# Mutating a nanobody against a DUF2007 domain-containing protein

The target, a DUF2007 domain-containing protein from Actinomycetota: MSGTGPDLTVLEVVPTEAEAELICSLLQDAGIPAMQRQTTMGGGAADGFPAGGPREILVRAEQLSRARETLERQQRGAG

The starting nanobody, numbered sequentially along its chain: QVQLVEYGGGSVQAGGYLRLSCVASGSIASPAATGWYRQAPGKERELVASIFSRGSTKYADSVKGRFTISRDNAKNTVYLQMNSLKPEDTAVYYCAAVLLRNTLTVYWGQGTQVTVSS

Predicted complex (target, then binder):
């Protein structure tokens, strides 16, 4: 029923699920829907990544610029 | 160079309290988010408390009402006040900070041991 057209895009890839959890919580706190999923690139112990990683952080493509600006402002302005 | 250092761990009796500090140095003066994690032997590391740059906070159900995360920007320090401690809170506690520059990166401290005896 929603009128949104959600093309998901990868905002960032991080090494572990634990790191992804904090980042997704940050985005959600800023009002940006986010999700994580396991990447198919590499992964497994031979690549040096911990179990459960690496993870992709996904946002809607229409919100990618807002997500980047929000995170940059938090870092620049929080000073 | 970015560093996070945890302070304040130690041993207490059940029902006691401790306050942990996570002091940031280098170019990590104002992270977008800081989280406290814990890891008991043989268990996965779990996120127990988060504070975001806008000041909002989030807690795991197992610690709500007992733990409080707070921040002192002037000291580049994030605190975890742990009250009504239980033996199941025994773990190594780690702080982590999210920084965005070119890419999102999570920085970890070395950890501090908290032991709660009955």
């Amino acid at each position: 029923m929603s009128g949104t057209g959600p093309d998901l895009t990868v905002l960032e890839v991080v090494p572990t699920e634990a790191e992804a959890e904090l980042i997704c919580s940050l985005l959600q706190d800023a009002g940006i829907p986010a999700m994580q999923r396991q990447t198919t690139m590499g992964g497994g112990a031979a690549d040096g990544f911990p179990a459960g990683g690496p993870r992709e952080i996904l946002v809607r493509a229409e919100q990618l610029s807002r997500a980047r600006e929000t995170l940059e402002r938090q870092q620049r302005g929080a000073g | 160079q970015v560093q996070l250092v945890e302070y304040g761990g130690g041993s207490v009796q059940a029902g006691g309290y401790l306050r942990l500090s996570c002091v940031a140095s280098g170019s990590i003066a104002s992270p977008a988010a800081t989280g406290w994690y814990r890891q008991a032997p043989g268990k996965e590391r779990e996120l127990v408390a988060s504070i975001f740059s806008r000041g909002s906070t989030k807690y795991a159900d197992s610690v709500k009402g007992r733990f409080t995360i707070s921040r002192d920007n002037a000291k580049n320090t994030v605190y975890l006040q742990m009250n009504s401690l239980k033996p199941e809170d025994t773990a190594v506690y780690y702080c982590a900070a999210v920084l965005l520059r070119n890419t999102l990166t999570v920085y970890w401290g070395q950890g501090t041991q908290v032991t709660v005896s009955s």

The site was mostly helical. The target offered nonpolar Leu22, Ile23, Leu26 and Leu71, polar side chains including Glu19, Asp29 and Gln75, and a strand carrying Leu11 and Glu12. The nanobody met it with its CDR loops and framework residues Tyr37, Leu47 and Trp108.

Every structure and binding outcome here came from a model's prediction, never from an experiment. Each step was compared with the parent sequence, the best design up to that point.

## 1. L100Y + L104F

L100Y + L104F made binding more likely, by the model, and became the parent sequence. In CDR3, Tyr100 kept leucine's contacts with target Leu71, Glu72 and Gln75 and reached Arg68. Phe104 still met target Glu12, Ile23 and Leu71, adding Leu11 and Leu27. The larger rings probably covered more nonpolar surface, though neither earned separate credit.

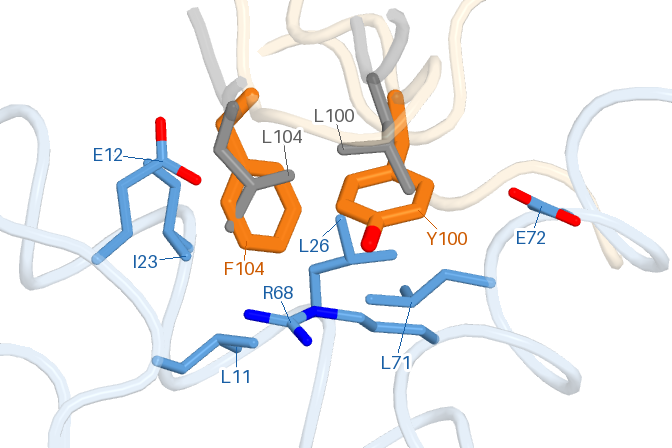
L100Y + L104F near target Leu11, Ile23, Arg68 and Leu71, with old side chains gray, new ones orange and target residues blue. Throughout, dashed lines are the polar contacts of just the one model drawn; the text counts only contacts that most of the models share.

## 2. L99S + V106N

With L99S + V106N, predicted binding became far less likely. In CDR3, Leu99 had grazed target Gln75, and Val106 had rested against target Glu19. The variant could not be placed reliably, perhaps because polar replacements weakened the loop's packing.

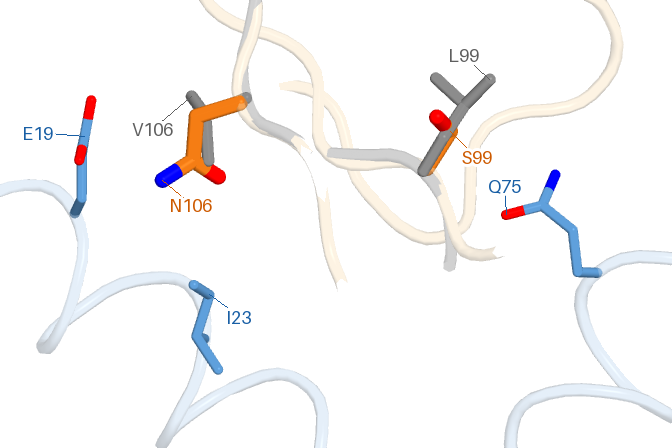
L99S + V106N laid onto the parent's pose, near target Glu19, Ile23 and Gln75.

## 3. S30V + T103R

The model rated S30V + T103R more likely to bind, and both mutations were kept. In CDR1, Val30 retained serine's backbone hydrogen bond to target Gln75. In CDR3, Arg103 only brushed target Glu12, to which threonine had hydrogen-bonded. These contacts did not explain the gain.

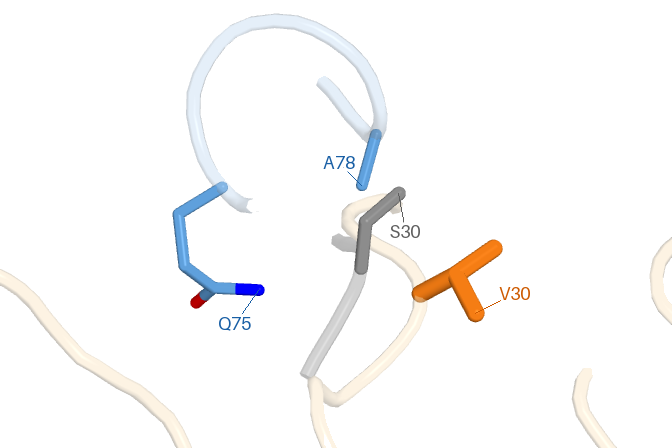
S30V beside target Gln75 and Ala78.

## 4. V98W

V98W left the nanobody far less likely to bind, by the model. Val98 of CDR3 had nestled against target Leu22 and Ile23. Tryptophan gave no dependable pose, suggesting too little room for its double ring.

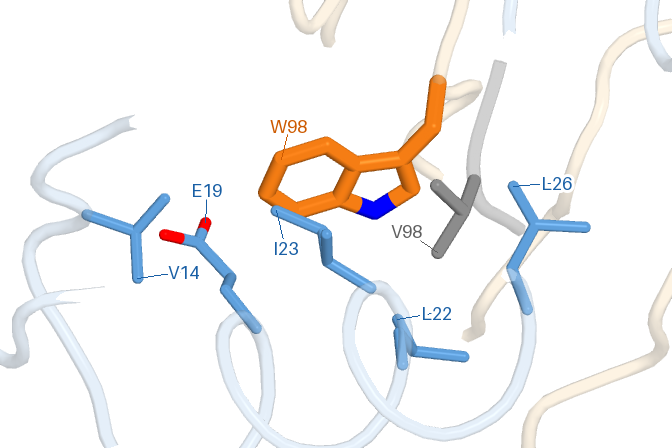
V98W among target Glu19, Leu22, Ile23 and Leu26.

## 5. V30L

V30L was about as likely to bind as the parent sequence, by the model, and was not adopted. Leucine preserved the backbone hydrogen bond to target Gln75 and reached Ala78, an extra contact that apparently mattered little.

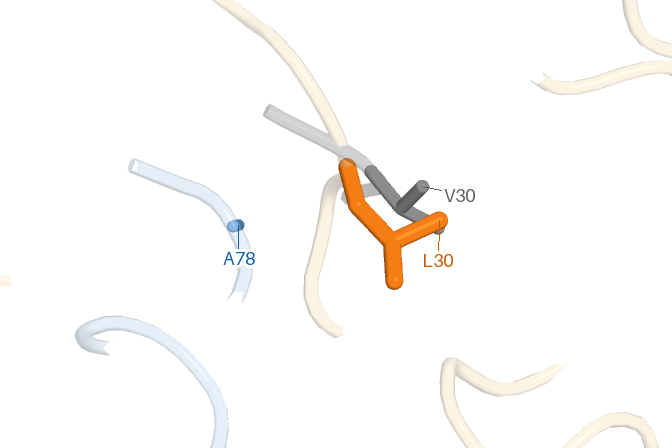
V30L next to target Ala78.

## 6. A32I

A32I raised the predicted likelihood of binding and joined the parent sequence. Ala32 of CDR1 had touched only target Leu26; isoleucine also reached Gln74 and Gln75. The larger nonpolar side chain plausibly filled spare room between the target's helices.

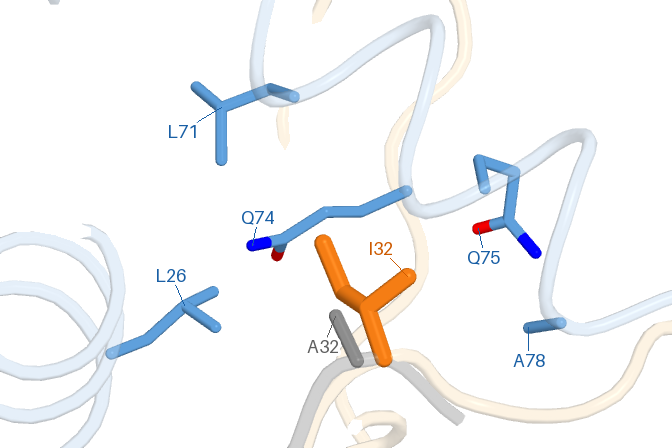
A32I amid target Leu26, Gln74 and Gln75.

## 7. A33F + Y100F

For A33F + Y100F, the model judged binding far less likely and settled on no pose. Ala33 of CDR1 had fitted against target Leu22 and Leu26, where a ring may have been too bulky. The nanobody's Tyr100, beside target Leu71 and Glu72, also lost its hydroxyl, so the cause stayed uncertain.

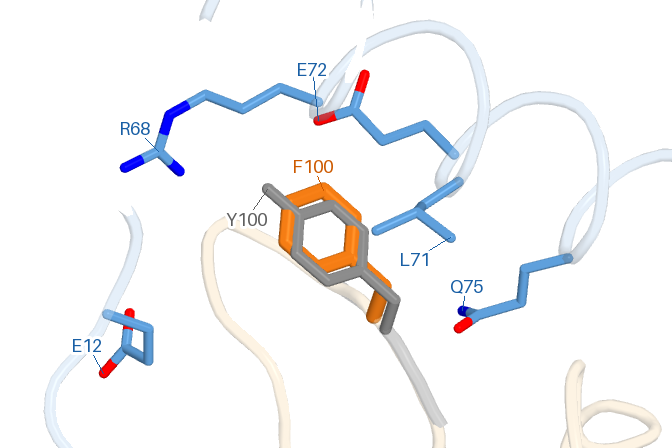
Y100F near target Arg68, Leu71, Glu72 and Gln75.

## 8. I32L + N102G

I32L + N102G left the predicted chance of binding about level, and the parent sequence stood. Leu32 matched isoleucine's contacts with target Leu26, Gln74 and Gln75, as suited a similar side chain. Gly102 of CDR3 made a backbone hydrogen bond to target Glu72, which asparagine had only skimmed.

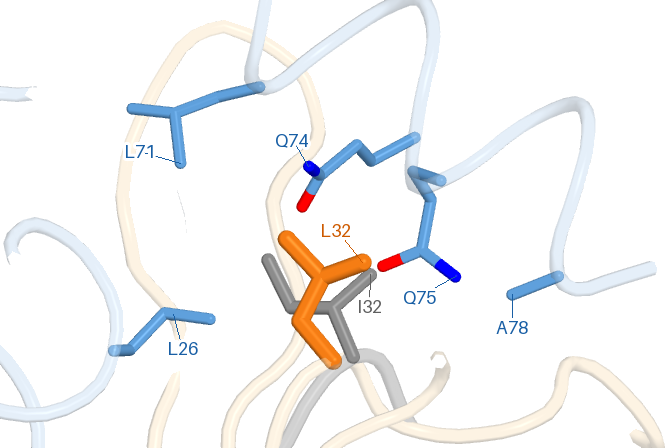
I32L amid target Leu26, Gln74 and Gln75.

## 9. S50N + V106H

S50N + V106H was far less likely to bind, by the model. Asn50 of CDR2 pressed on target Leu22, which serine had grazed, and His106 added target Ile23 to its Glu19 contact. But the nanobody's Tyr37 and Leu47 lost Leu22. Larger, polar groups may have displaced better nonpolar packing.

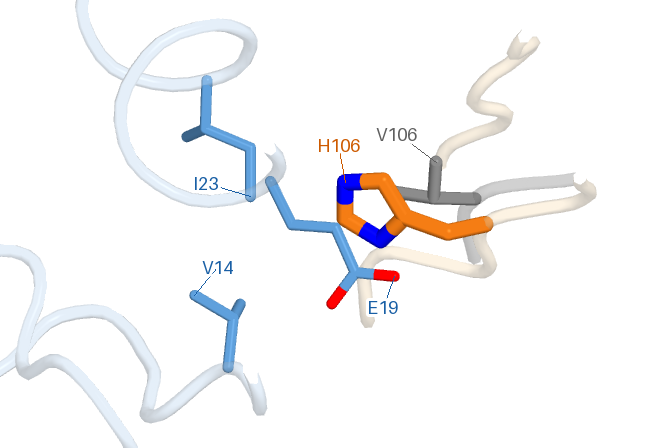
V106H near target Val14, Glu19 and Ile23.

## 10. A33S

Binding became far less likely with A33S, by the model, and no reliable pose emerged. The nanobody's alanine had faced target Leu22 and Leu26, which offered a hydroxyl no side-chain partner. Together with step 7, this suggested a position that needed to be both small and nonpolar.

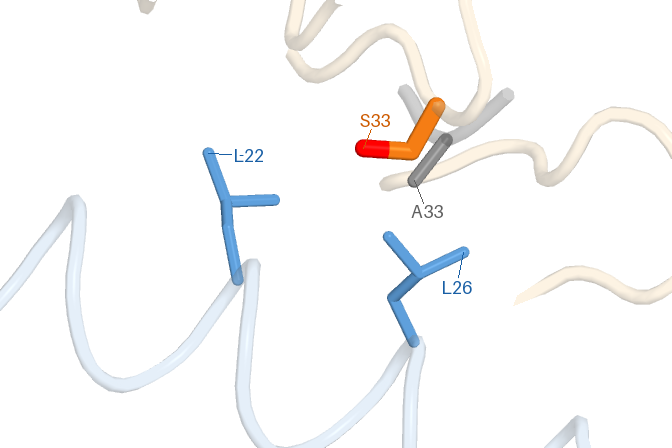
A33S facing target Leu22 and Leu26.

## 11. V30H

The model found V30H roughly as likely to bind, so valine stayed. Histidine kept the contacts with target Gln75 and Ala78, hydrogen-bonded to the Ala78 backbone and touched Gly79. Like leucine, it gained contacts without benefit, perhaps because the target's chain end was flexible.

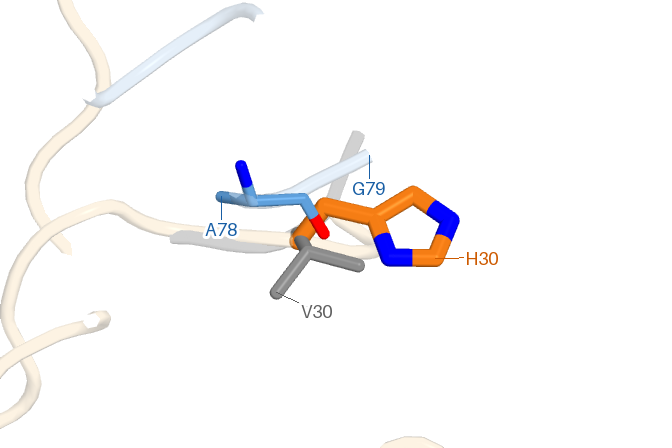
V30H beside target Ala78 and Gly79.

## 12. V30S + Y100L

V30S + Y100L restored two starting residues and made predicted binding far less likely. Ser30 lost the backbone hydrogen bond to target Gln75 and the contact with Ala78. Leu100 still met target Leu71, Glu72 and Gln75, while the nanobody's Ile32 shifted from target Gln74 to Leu71. Either reversal could have been responsible.

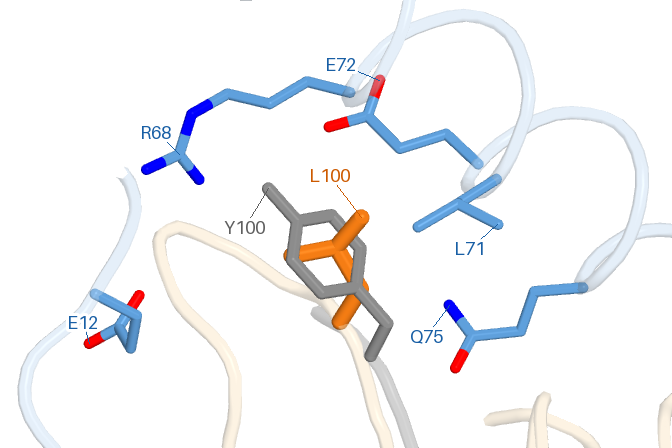
Y100L near target Arg68, Leu71, Glu72 and Gln75.

## 13. A96D + F104Y

By the model, A96D + F104Y was far less likely to bind, and its placement was uncertain. Ala96 of CDR3 had lain at the edge of target Leu22, and Phe104 against target Leu11, Ile23 and Leu71. Burying either a charge or a hydroxyl beside such residues could have been costly.

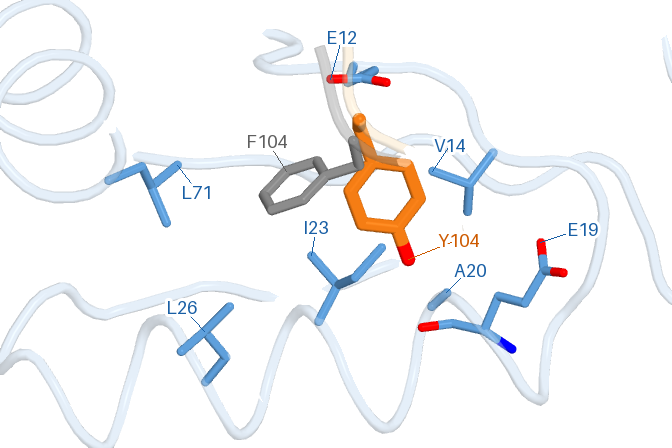
F104Y laid onto the parent's pose, near target Glu12, Ile23 and Leu71.

## 14. F52K + V98L

F52K + V98L lowered the predicted likelihood of binding. Phe52 of CDR2 had covered target Ser25, Leu26 and Asp29. Lysine still touched Leu26, hydrogen-bonded to Ser25 and formed a salt bridge with Asp29, while the nanobody's Leu98 added target Ile23. However, its Ala33 lost target Leu26, its Tyr37 lost Leu22, and its Arg54 lost a hydrogen bond to Asp29. The new contacts apparently could not repay that disruption.

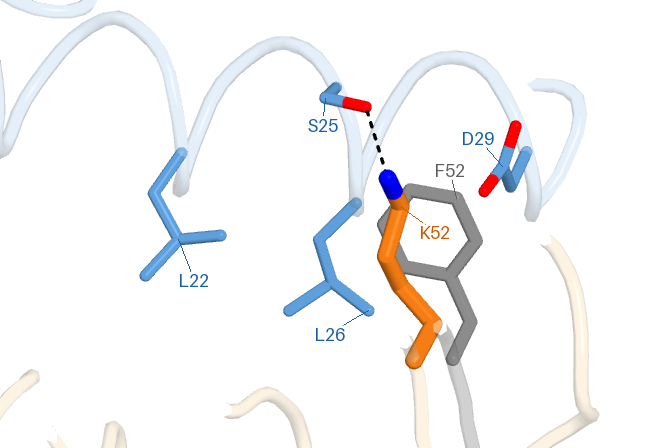
F52K beside target Ser25, Leu26 and Asp29.

## 15. Y100E + F104Y

The model made Y100E + F104Y far less likely to bind and found no trustworthy pose. Glutamate replaced the nanobody's ring beside target Leu71 and Glu72, possibly repelling the latter. Tyr104 again brought a hydroxyl toward nonpolar target residues, though it was never tested alone.

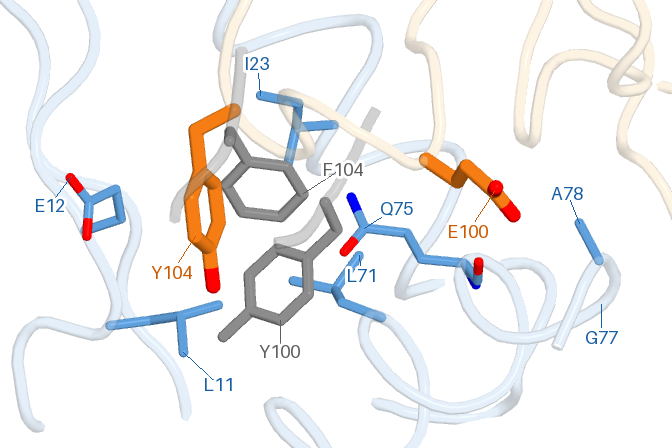
Y100E + F104Y with target Leu11, Glu12, Ile23, Leu71 and Gln75.

## 16. T34P

After T34P, binding was far less likely, by the model. Thr34 of CDR1 had scarcely reached target Leu22, and proline made no lasting contact. Yet the nanobody's Val30 and Phe104 lost their backbone hydrogen bonds to target Gln75 and Glu12, respectively. Proline's rigid backbone may have shifted the loops.

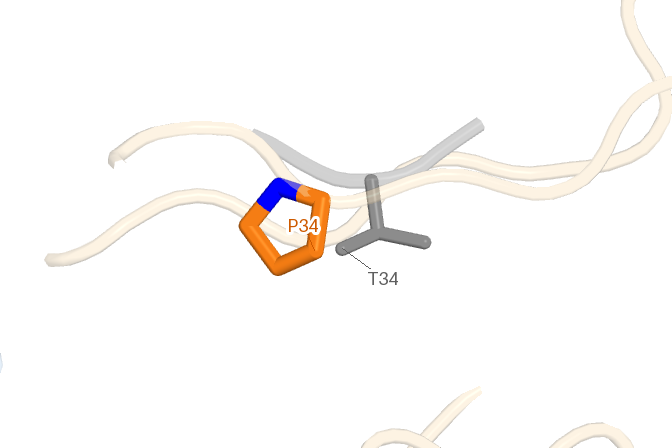
T34P, with no target residue close enough to be drawn.

## 17. Y100L + F104S

Y100L + F104S proved far less likely to bind in the model, which could not dock it with confidence. Both CDR3 rings were gone, and serine was probably too small and polar to replace phenylalanine against target Leu11, Ile23 and Leu71. The two effects were not separated.

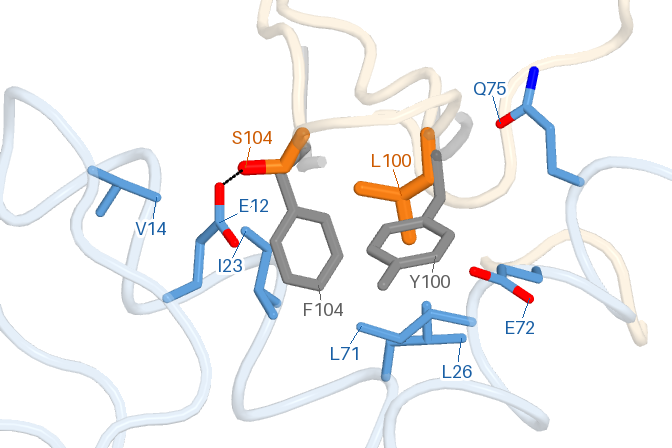
Y100L + F104S near target Glu12, Ile23, Leu71 and Glu72.

## 18. S53N

S53N made little difference to the predicted likelihood of binding and was not kept. Ser53 of CDR2 had skimmed target Gln74 and Ala78. Asparagine leaned on Gln74, but the nanobody's Arg54 lost its hydrogen bond to the target's Asp29 backbone, perhaps an even trade.

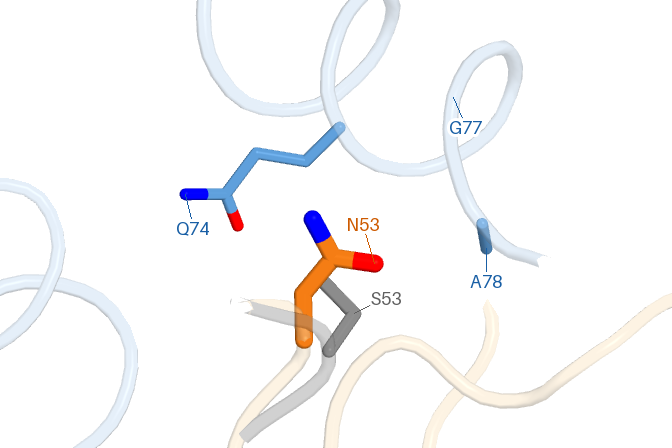
S53N near target Gln74, Gly77 and Ala78.

## The best design and what the predictions favored

The best design came from step 6 and carried S30V + A32I + L100Y + T103R + L104F. By the model, it was far more likely to bind than the start, with a confidently predicted interface.

Its sequence: QVQLVEYGGGSVQAGGYLRLSCVASGSIAVPIATGWYRQAPGKERELVASIFSRGSTKYADSVKGRFTISRDNAKNTVYLQMNSLKPEDTAVYYCAAVLYRNRFTVYWGQGTQVTVSS

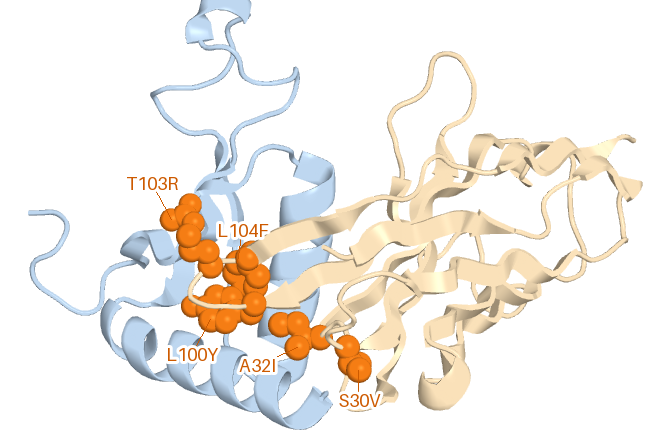
The whole final complex, with the target pale blue, the nanobody pale orange and side chains differing from the start as orange spheres.

The predictions favored nonpolar side chains sized to their space. Over target Leu22 and Leu26, that meant small Ala33 and compact Val98 on the nanobody, with isoleucine or leucine at 32 reaching toward target Gln74 and Gln75. Aromatic Tyr100 and Phe104 were favored as a pair around target Leu71, their backbones hydrogen-bonding to target Gln75 and Glu12.

Around this core, the nanobody's Phe52, Arg54 and Ser56 held target Asp29, while its Tyr37, Leu47, Val106 and Trp108 covered the target's helix from Ala18 to Leu22. Nanobody position 30 accepted valine, leucine or histidine, and position 53 serine or asparagine.

The clearest nanobody changes to avoid were serine at 33, tryptophan at 98 and proline at 34. Paired mutations also cast suspicion on bulk at 33 and polar groups at 96, 104 and 106. Above all, the predictions favored preserving the close nonpolar fit over adding contacts at its expense.